Side-chain requirements of a minibinder for the chemotaxis protein CheW

The target is CheW from Eubacteriales, an adaptor protein that couples bacterial chemoreceptors to the kinase CheA. The site lies mostly on its β-strands, where hydrophobic side chains sit among charged residues and accessible backbone groups.

Target sequence: MTGKVLTFYLGGLLFGLDIVAVKEIQRNIEYTPVPDSPAHIVGLFNMRGQVVTLLDLAYLLNNEKEPEKGRTVCIVLKPKADAPDHIGFLIERTGSVVDIHDDISEGPPANMSGELTRFVKEVVKLNEELLMVIDSEVIFEQ

The starting design is a helical minibinder of 93 residues: MKRLSLREFRRRARREFESAYGEVEAAIELGKDEKVDDLKEGTMEIVRDLIEGYGEEMGPKELAEWKRYFEMLKKVENLEQLLRVLERIRRMR

Predicted starting complex, target first:
């Protein structure tokens, strides 16, 4: 893609989303677990009267449930027109907003795990890190 | 709770300033001007912790710089101003 990407860290790795898919970033959130929910659901939190469903993105990316480790920052996605629910996910911390171009991006490498391949649409080599750009449409399909 | 050394706290603070910078960039791009008070308060808290928790361990020039940044942050009224202060902090070392 060519455009702006909001970057963030999860599992010590750098991921990103097209910033047009982002509604906002919420800090210091408090959420309520949902009993008997699917494994990829962390819980719910109230964002100014709007209920946000928190996904466990780390679980979705590598199919391993990790304990919540004091993460209180989340990215909330813009809702889809035909899905009124707000969806978000916890992150370790935000990175920068970066401009990327098609000429510096490549498809996911062949040795990437199957779960990551489902979510990562392109990889961008930055000076010090690889940026894994996630397809937000796949997040909504969960 | 164990107290971080000044070196350890500087490293943590640098990460927090860089995350704050990215969050301010995102707020500007998304048109979320109402985030300025929350974001500047978060930045001020980090700077306050440096001054109050570590001021006696740093040199007088560095302490004066952090105190100056704290006063600049108090005067921030919009996201663009906050971004410029964070840019200056990022360039300190």
């Amino acid at each position: 893609m060519t455009g702006k990407v909001l970057t963030f860290y999860l599992g010590g790795l750098l991921f990103g989303l097209d910033i047009v898919a982002v509604k906002e970033i919420q800090r210091n959130i408090e959420y309520t677990p949902v009993p008997d929910s699917p494994a990829h659901i962390v819980g719910l939190f109230n964002m100014r009267g709007q209920v946000v469903t928190l996904l466990d993105l780390a679980y979705l990316l590598n199919n391993e449930k990790e304990p919540e480790k004091g993460r209180t920052v989340c990215i909330v996605l813009k809702p889809k027109a035909d899905a009124p629910d707000h969806i978000g996910f916890l992150i370790e911390r935000t990175g920068s907003v970066v401009d990327i171009h098609d000429d510096i991006s490549e498809g996911p490498p062949a040795n990437m795990s199957g779960e990551l391949t489902r979510f990562v649409k392109e990889v961008v080599k930055l000076n010090e890190e690889l940026l894994m750009v996630i397809d937000s449409e796949v997040i909504f399909e969960q | 709770m164990k107290r971080l050394s000044l070196r350890e706290f500087r490293r943590r603070a640098r990460r927090e300033f860089e995350s704050a910078y990215g969050e301010v960039e995102a707020a500007i791009e998304l048109g979320k001007d109402e985030k300025v008070d929350d974001l500047k308060e978060g930045t001020m808290e980090i700077v306050r912790d440096l001054i109050e928790g570590y001021g006696e361990e740093m040199g007088p020039k560095e302490l004066a710089e952090w105190k100056r940044y704290f006063e600049m942050l108090k005067k921030v009224e919009n996201l663009e101003q906050l971004l410029r202060v964070l840019e200056r902090i990022r360039r300190m070392r």

The binder meets the site with its first two helices. Helix 1 runs from Arg93 and Thr94 of the target to Ile19 and Val22, while helix 2 lies beside the target strand bearing Glu24 and Arg27. Each variant carries edits to the best binder so far, called the template, and is compared with it. All structures and effects on binding described here come from computation, not experiment.

1. Arginine in place of Ala26 is predicted to compromise affinity severely. In helix 1 of the template, the alanine lightly touches a hydrophobic patch formed by target Leu6, Ile19, Ile25 and Val97. With arginine, the binder cannot be placed reliably, probably because a long, charged side chain finds neither room nor water there.

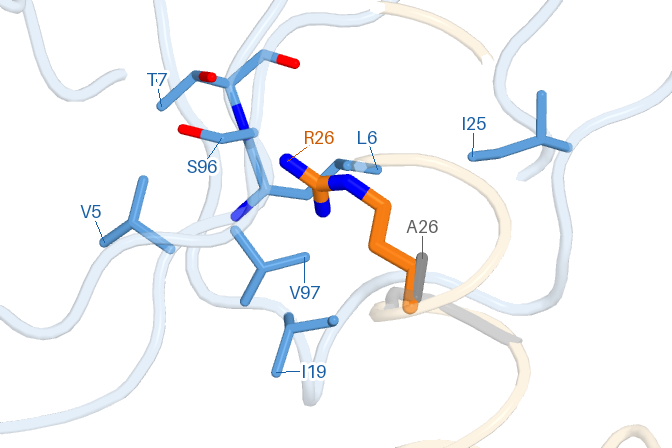
Arginine (orange) in place of Ala26 (gray), laid onto the template's pose, with target residues including Leu6, Ile19, Ile25 and Val97 in blue. The close-ups each come from a single predicted structure, whose polar contacts are dashed; the description keeps to bonds found in a majority of the models.

2. The variant with alanine in place of Lys35 is expected to bind more weakly. From helix 2, the lysine forms a salt bridge with target Glu24 and a hydrogen bond to the backbone of target Ile25. A methyl group can make neither, which probably explains the decline. Binder Leu30 also loses its packing against target Ile19.

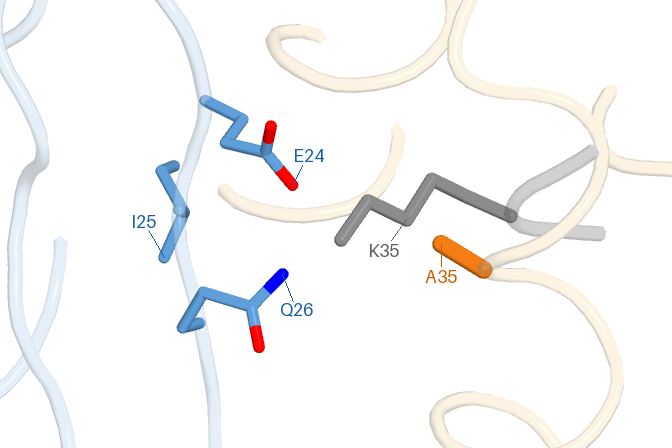
Alanine in place of Lys35, beside target Glu24, Ile25 and Gln26.

3. Phenylalanine in place of Leu39 gives what is predicted to be a far poorer binder than the template. Either residue only grazes target Arg27 from helix 2, yet three contacts on helix 1 disappear: Ser19 loses a hydrogen bond to the target's Thr94 backbone, and Glu23 and Leu30 no longer rest against target Ile25 and Ile19, respectively. The bulky ring may alter how the two helices sit together.

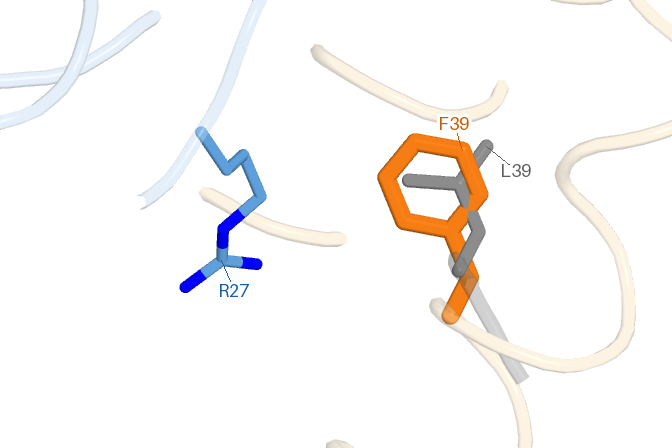
Phenylalanine in place of Leu39, near target Arg27.

4. Methionine in place of Glu25 lowers the computed affinity. The helix 1 glutamate lies against target Val97 and hydrogen-bonds to its backbone. Methionine preserves the packing but loses the bond, suggesting that this position needs a polar tip as well as a chain of carbons.

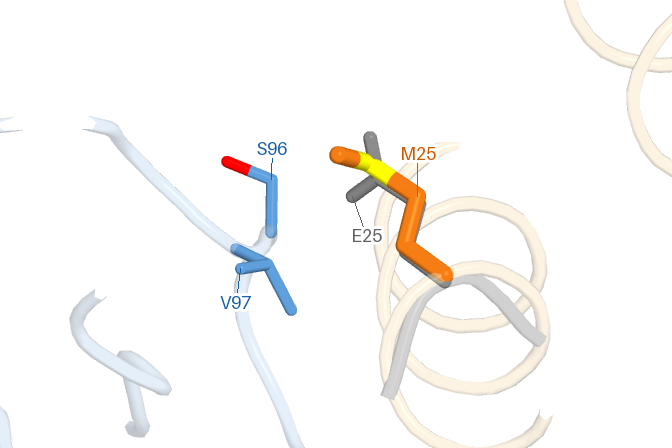
Methionine in place of Glu25, beside target Ser96 and Val97.

5. The variant with glutamine in place of Leu39 is modelled as binding more weakly. Its marginal contact with target Arg27 persists, so the contacts do not explain the result. Since both an aromatic and a polar replacement fare worse, leucine may serve the binder's own helix packing.

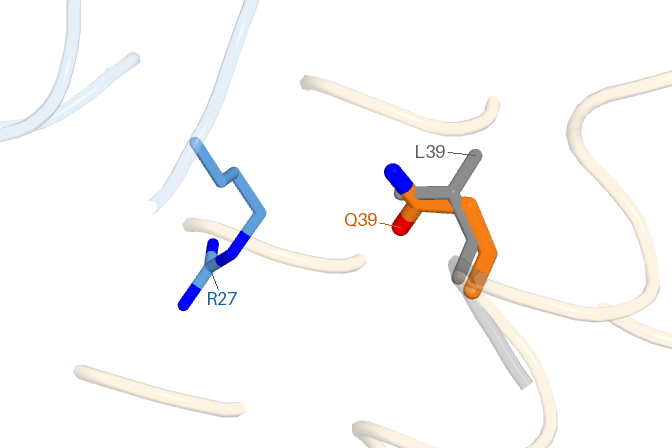
Glutamine in place of Leu39, near target Arg27.

6. With glutamate in place of Ala26, the binder is expected to be far poorer than the template. The alanine's light contacts with the hydrophobic patch give way to a complex with no dependable arrangement. Both signs of charge now have this effect, which points to the cost of burying a larger, charged group.

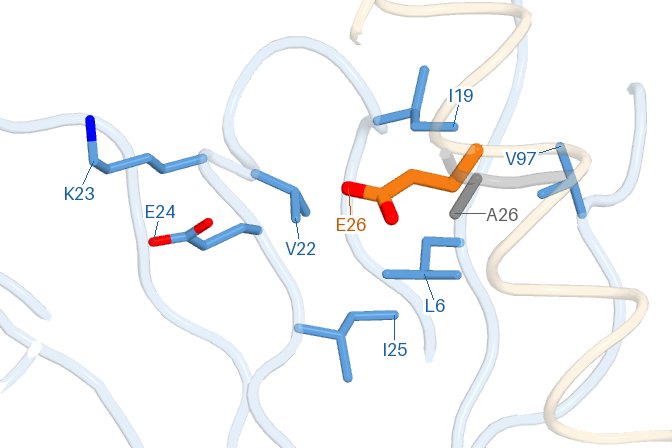
Glutamate in place of Ala26, with target residues including Leu6, Ile19, Val22, Ile25 and Val97.

7. Leucine in place of Ala26, together with methionine in place of Lys35, reduces predicted affinity. The leucine nestles against target Ile19, Val22 and Ile25, and binder Lys32 gains a hydrogen bond to the backbone of target Lys23. However, methionine forfeits both polar contacts of Lys35, and binder Leu30 loses target Ile19. Removing the lysine was already unfavorable in variant 2, so the leucine's own effect remains unresolved.

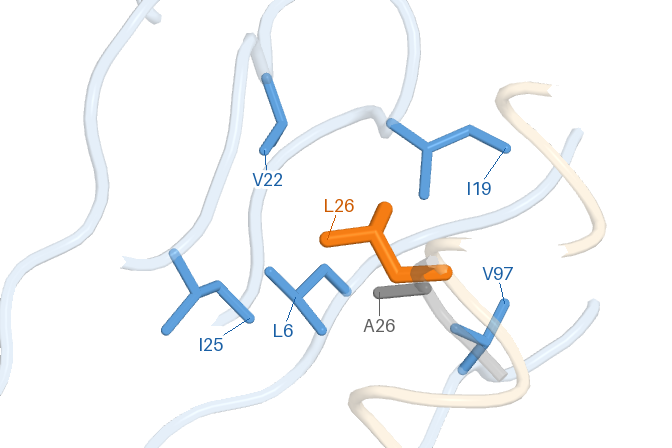
Leucine in place of Ala26, among target Leu6, Ile19, Val22, Ile25 and Val97.

8. The variant with asparagine in place of Glu29 is predicted to bind more weakly. Both side chains lie against target Lys4 and Ile19 from helix 1, so no lost contact accounts for the difference. The shorter asparagine may offer less nonpolar surface to these neighbors.

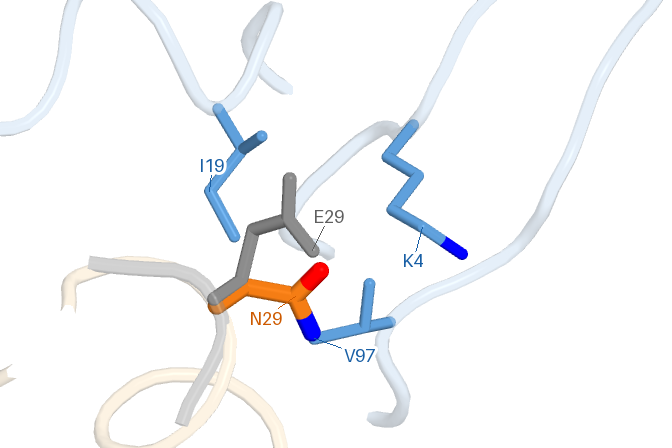
Asparagine in place of Glu29, near target Lys4, Ile19 and Val97.

9. Valine in place of Leu30 yields a far poorer predicted binder. The helix 1 leucine covers target Ile19 and Val22, whereas valine meets Val22 and Lys23. The shorter side chain apparently cannot reach Ile19, and its β-branching may also suit the helix less well.

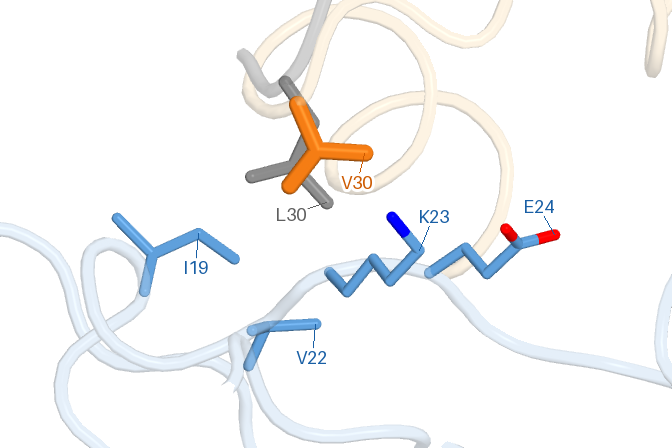
Valine in place of Leu30, beside target Ile19, Val22, Lys23 and Glu24.

10. Lysine in place of Ser19 sharply compromises modelled affinity. The serine ties helix 1 to target Thr94 through two hydrogen bonds, one using its own backbone and one reaching the target's. The lysine variant has no trustworthy bound position, plausibly because so close an approach leaves no space for a long side chain. The starting design remains the template.

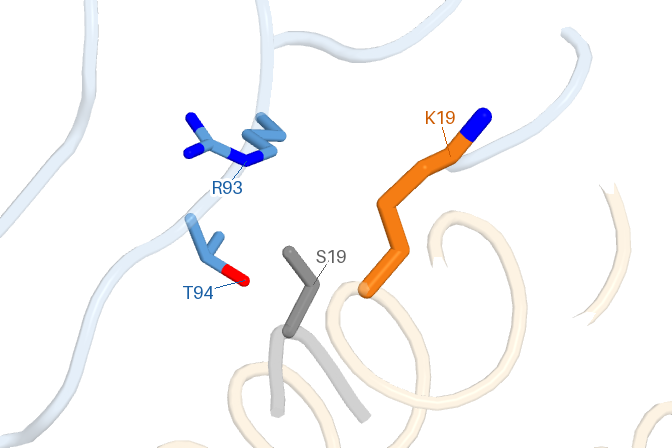
Lysine in place of Ser19, near target Arg93 and Thr94.

11. The variant with leucine in place of Ala20 is expected to bind more strongly. The helix 1 alanine makes no lasting contact with the target, while leucine just reaches target Arg27. So light a touch explains little, and the larger side chain may also help support the binder's helices. This variant becomes the template.

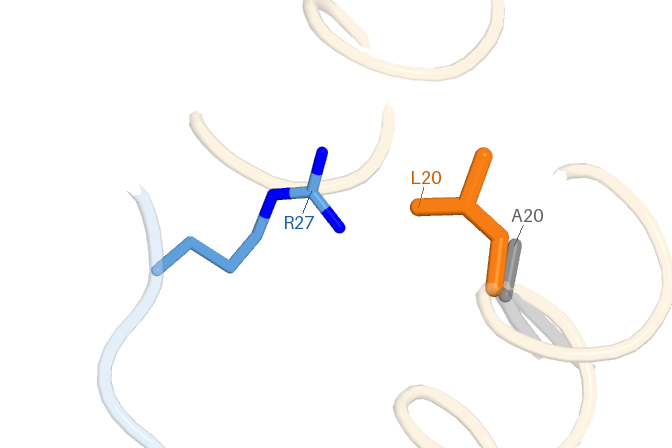
Leucine in place of Ala20, near target Arg27.

12. Aspartate in place of Glu16 and valine in place of Glu29 together give a better predicted binder. Position 16, on helix 1, has no steady partner before or after, and valine retains the glutamate's packing against target Lys4 and Ile19. A nonpolar residue may suit that surface, in keeping with the asparagine result, but neither edit is tested alone. Both are carried forward.

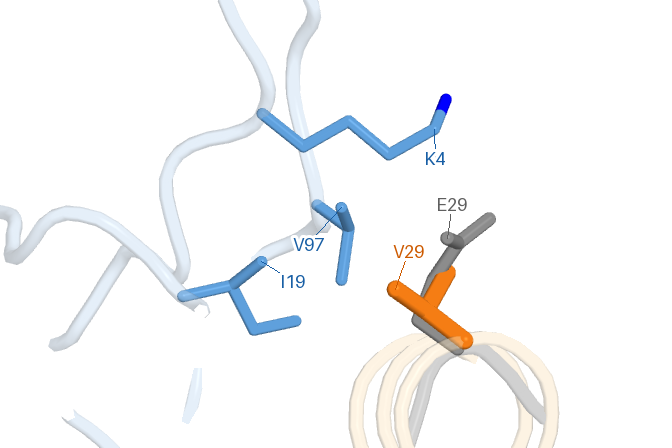
Valine in place of Glu29, near target Lys4, Ile19 and Val97.

13. Glutamine in place of Glu18 leaves predicted affinity about the same. Neither residue engages the target consistently from this helix 1 position, so its charge appears to matter little. The template keeps the glutamate.

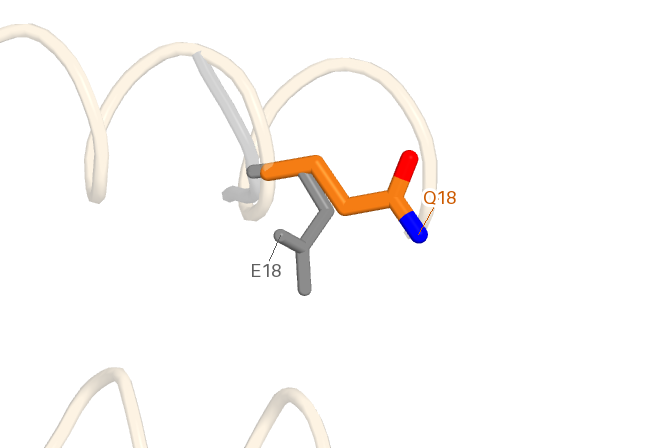
Glutamine in place of Glu18, with no target residue close enough to be drawn.

14. The variant with threonine in place of Ser19 is computed to bind much more weakly. The bond from the binder's backbone to target Thr94 survives, but the one to the target's backbone is lost. Threonine's extra methyl group may keep its hydroxyl from taking the required orientation. As with lysine, the likely difficulty is lack of room.

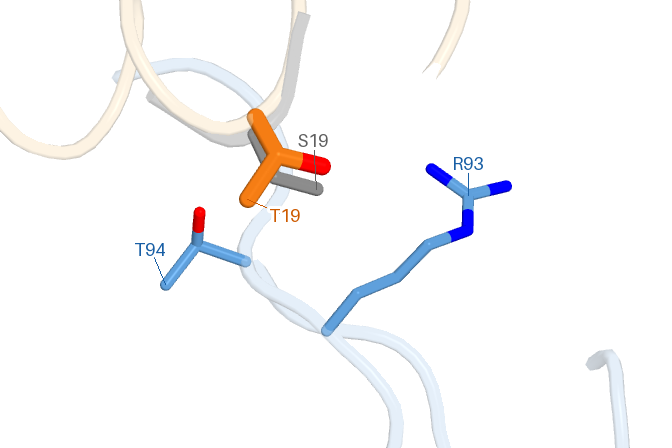
Threonine in place of Ser19, near target Arg93 and Thr94.

15. With glutamine in place of Glu25, the binder is predicted to be on par with the template, and the edit is not retained. Glutamine keeps both the packing against target Val97 and the hydrogen bond to its backbone. Read alongside methionine, this suggests that the bond matters more than the charge. Elsewhere, one like-charge pairing replaces another: binder Glu34 now lies near target Glu24, while binder Lys35 is no longer close to target Arg48.

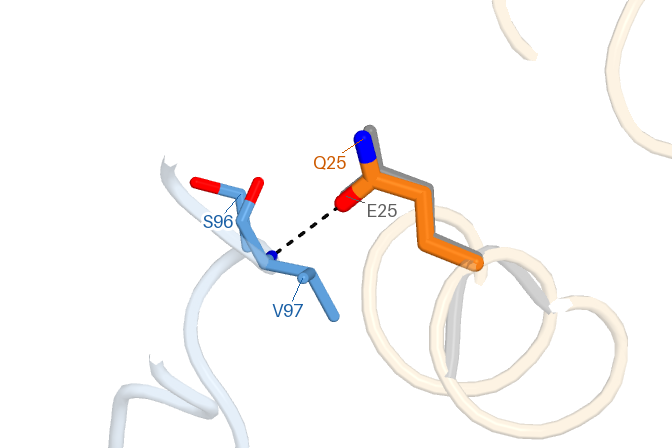
Glutamine in place of Glu25, beside target Ser96 and Val97.

16. Aspartate in place of Glu23, combined with glutamate in place of Asp38, greatly lowers expected affinity. In the template, Glu23 of helix 1 lies across target Ile25, Arg27 and Thr94 and forms a salt bridge with Arg27. Aspartate keeps both interactions with Arg27, and it and binder Ser19 each gain a hydrogen bond to Thr94, but the packing against Ile25 and Thr94 is gone. Position 38, on helix 2, only brushes Arg27 in either form. The lost packing may outweigh the new bonds, although the two edits cannot be separated.

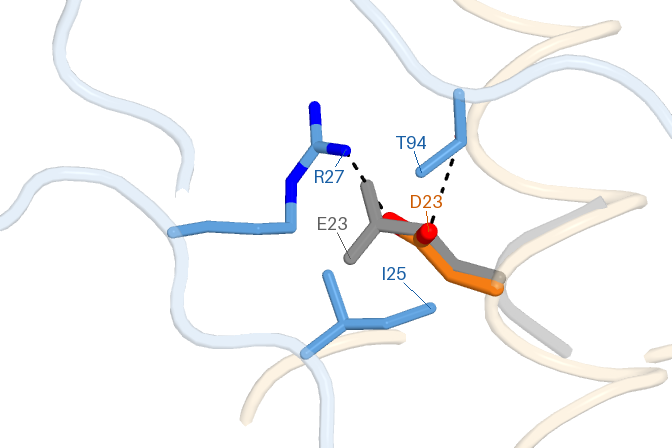
Aspartate in place of Glu23, among target Ile25, Arg27 and Thr94.

17. The variant with lysine in place of Arg90 is predicted to bind about as well as the template. This exchange on helix 4 conserves the positive charge, and neither residue holds a contact with the target. The arginine stays.

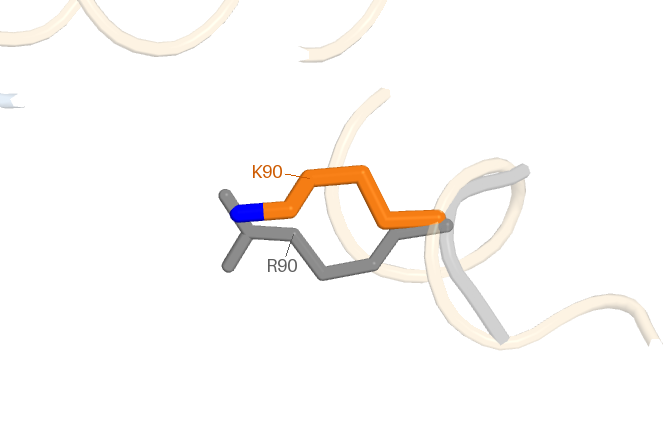
Lysine in place of Arg90, with no target residue close enough to be drawn.

18. Serine in place of Met92 gives a binder modelled as comparable to the template. The position lies in a loop at the binder's C-terminal end and has no stable target contact with either side chain, which probably explains its tolerance. The edit is not carried forward.

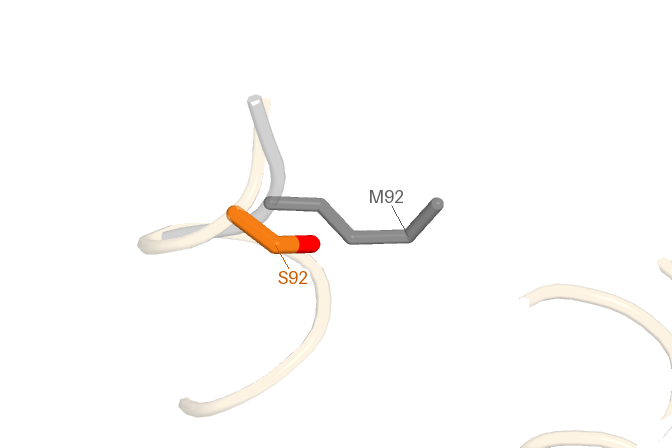
Serine in place of Met92, with no target residue close enough to be drawn.

19. Methionine in place of Glu23 boosts predicted affinity. It gives up the salt bridge with target Arg27 but keeps the packing against target Ile25, Arg27 and Thr94 and extends it to Val73. Binder Ser19 gains another hydrogen bond to Thr94, and the backbone of binder Asp38 gains one to Arg27. Together with variant 16, this suggests that reach and nonpolar surface count for more here than negative charge. The edit is kept.

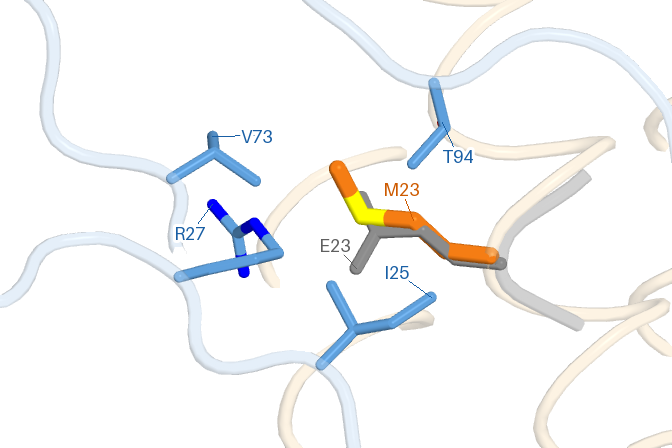
Methionine in place of Glu23, among target Ile25, Arg27, Val73 and Thr94.

Variant 19 is the best design overall, with aspartate in place of Glu16, leucine in place of Ala20, methionine in place of Glu23 and valine in place of Glu29. Its interface is modelled with confidence, and it is predicted to bind far better than the starting design.

Final sequence: MKRLSLREFRRRARRDFESLYGMVEAAIVLGKDEKVDDLKEGTMEIVRDLIEGYGEEMGPKELAEWKRYFEMLKKVENLEQLLRVLERIRRMR

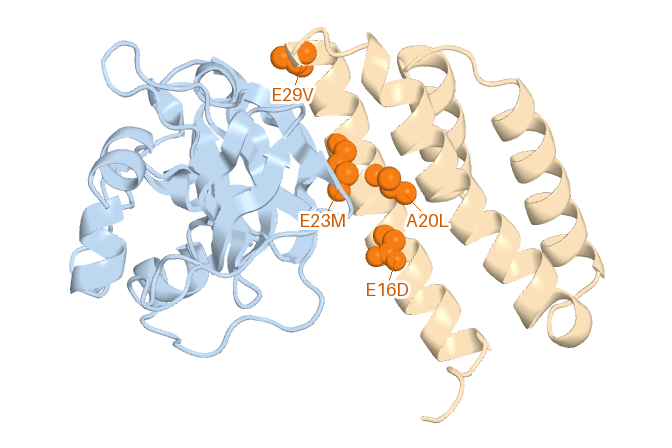
The final complex, with the target in pale blue, the binder in pale orange and the side chains that differ from the start as orange spheres.

The predictions favor a binder whose first helix presents a closely fitted nonpolar face to CheW. Position 23 does best with a long, hydrophobic side chain that reaches target Ile25 and Val73, and position 30 with a leucine spanning target Ile19 and Val22. Alanine suits position 26, and leucine is preferred at the peripheral positions 20 and 39. Valine at 29 is favored too, though only tested alongside aspartate at 16.

Around this face, the predictions favor polar groups that bond to the target's backbone: serine at 19 for Thr94, glutamate or glutamine at 25 for Val97, and lysine at 35 for Ile25, with its added salt bridge to Glu24. The edits tried at binder positions 18, 90 and 92 make little difference. The changes predicted to weaken binding, and so best avoided, are a charge at 26, a larger residue at 19, a shorter one at 30 and possibly 23, asparagine at 29, an aromatic or polar residue at 39, and the loss of the hydrogen-bonding groups at 25 and 35.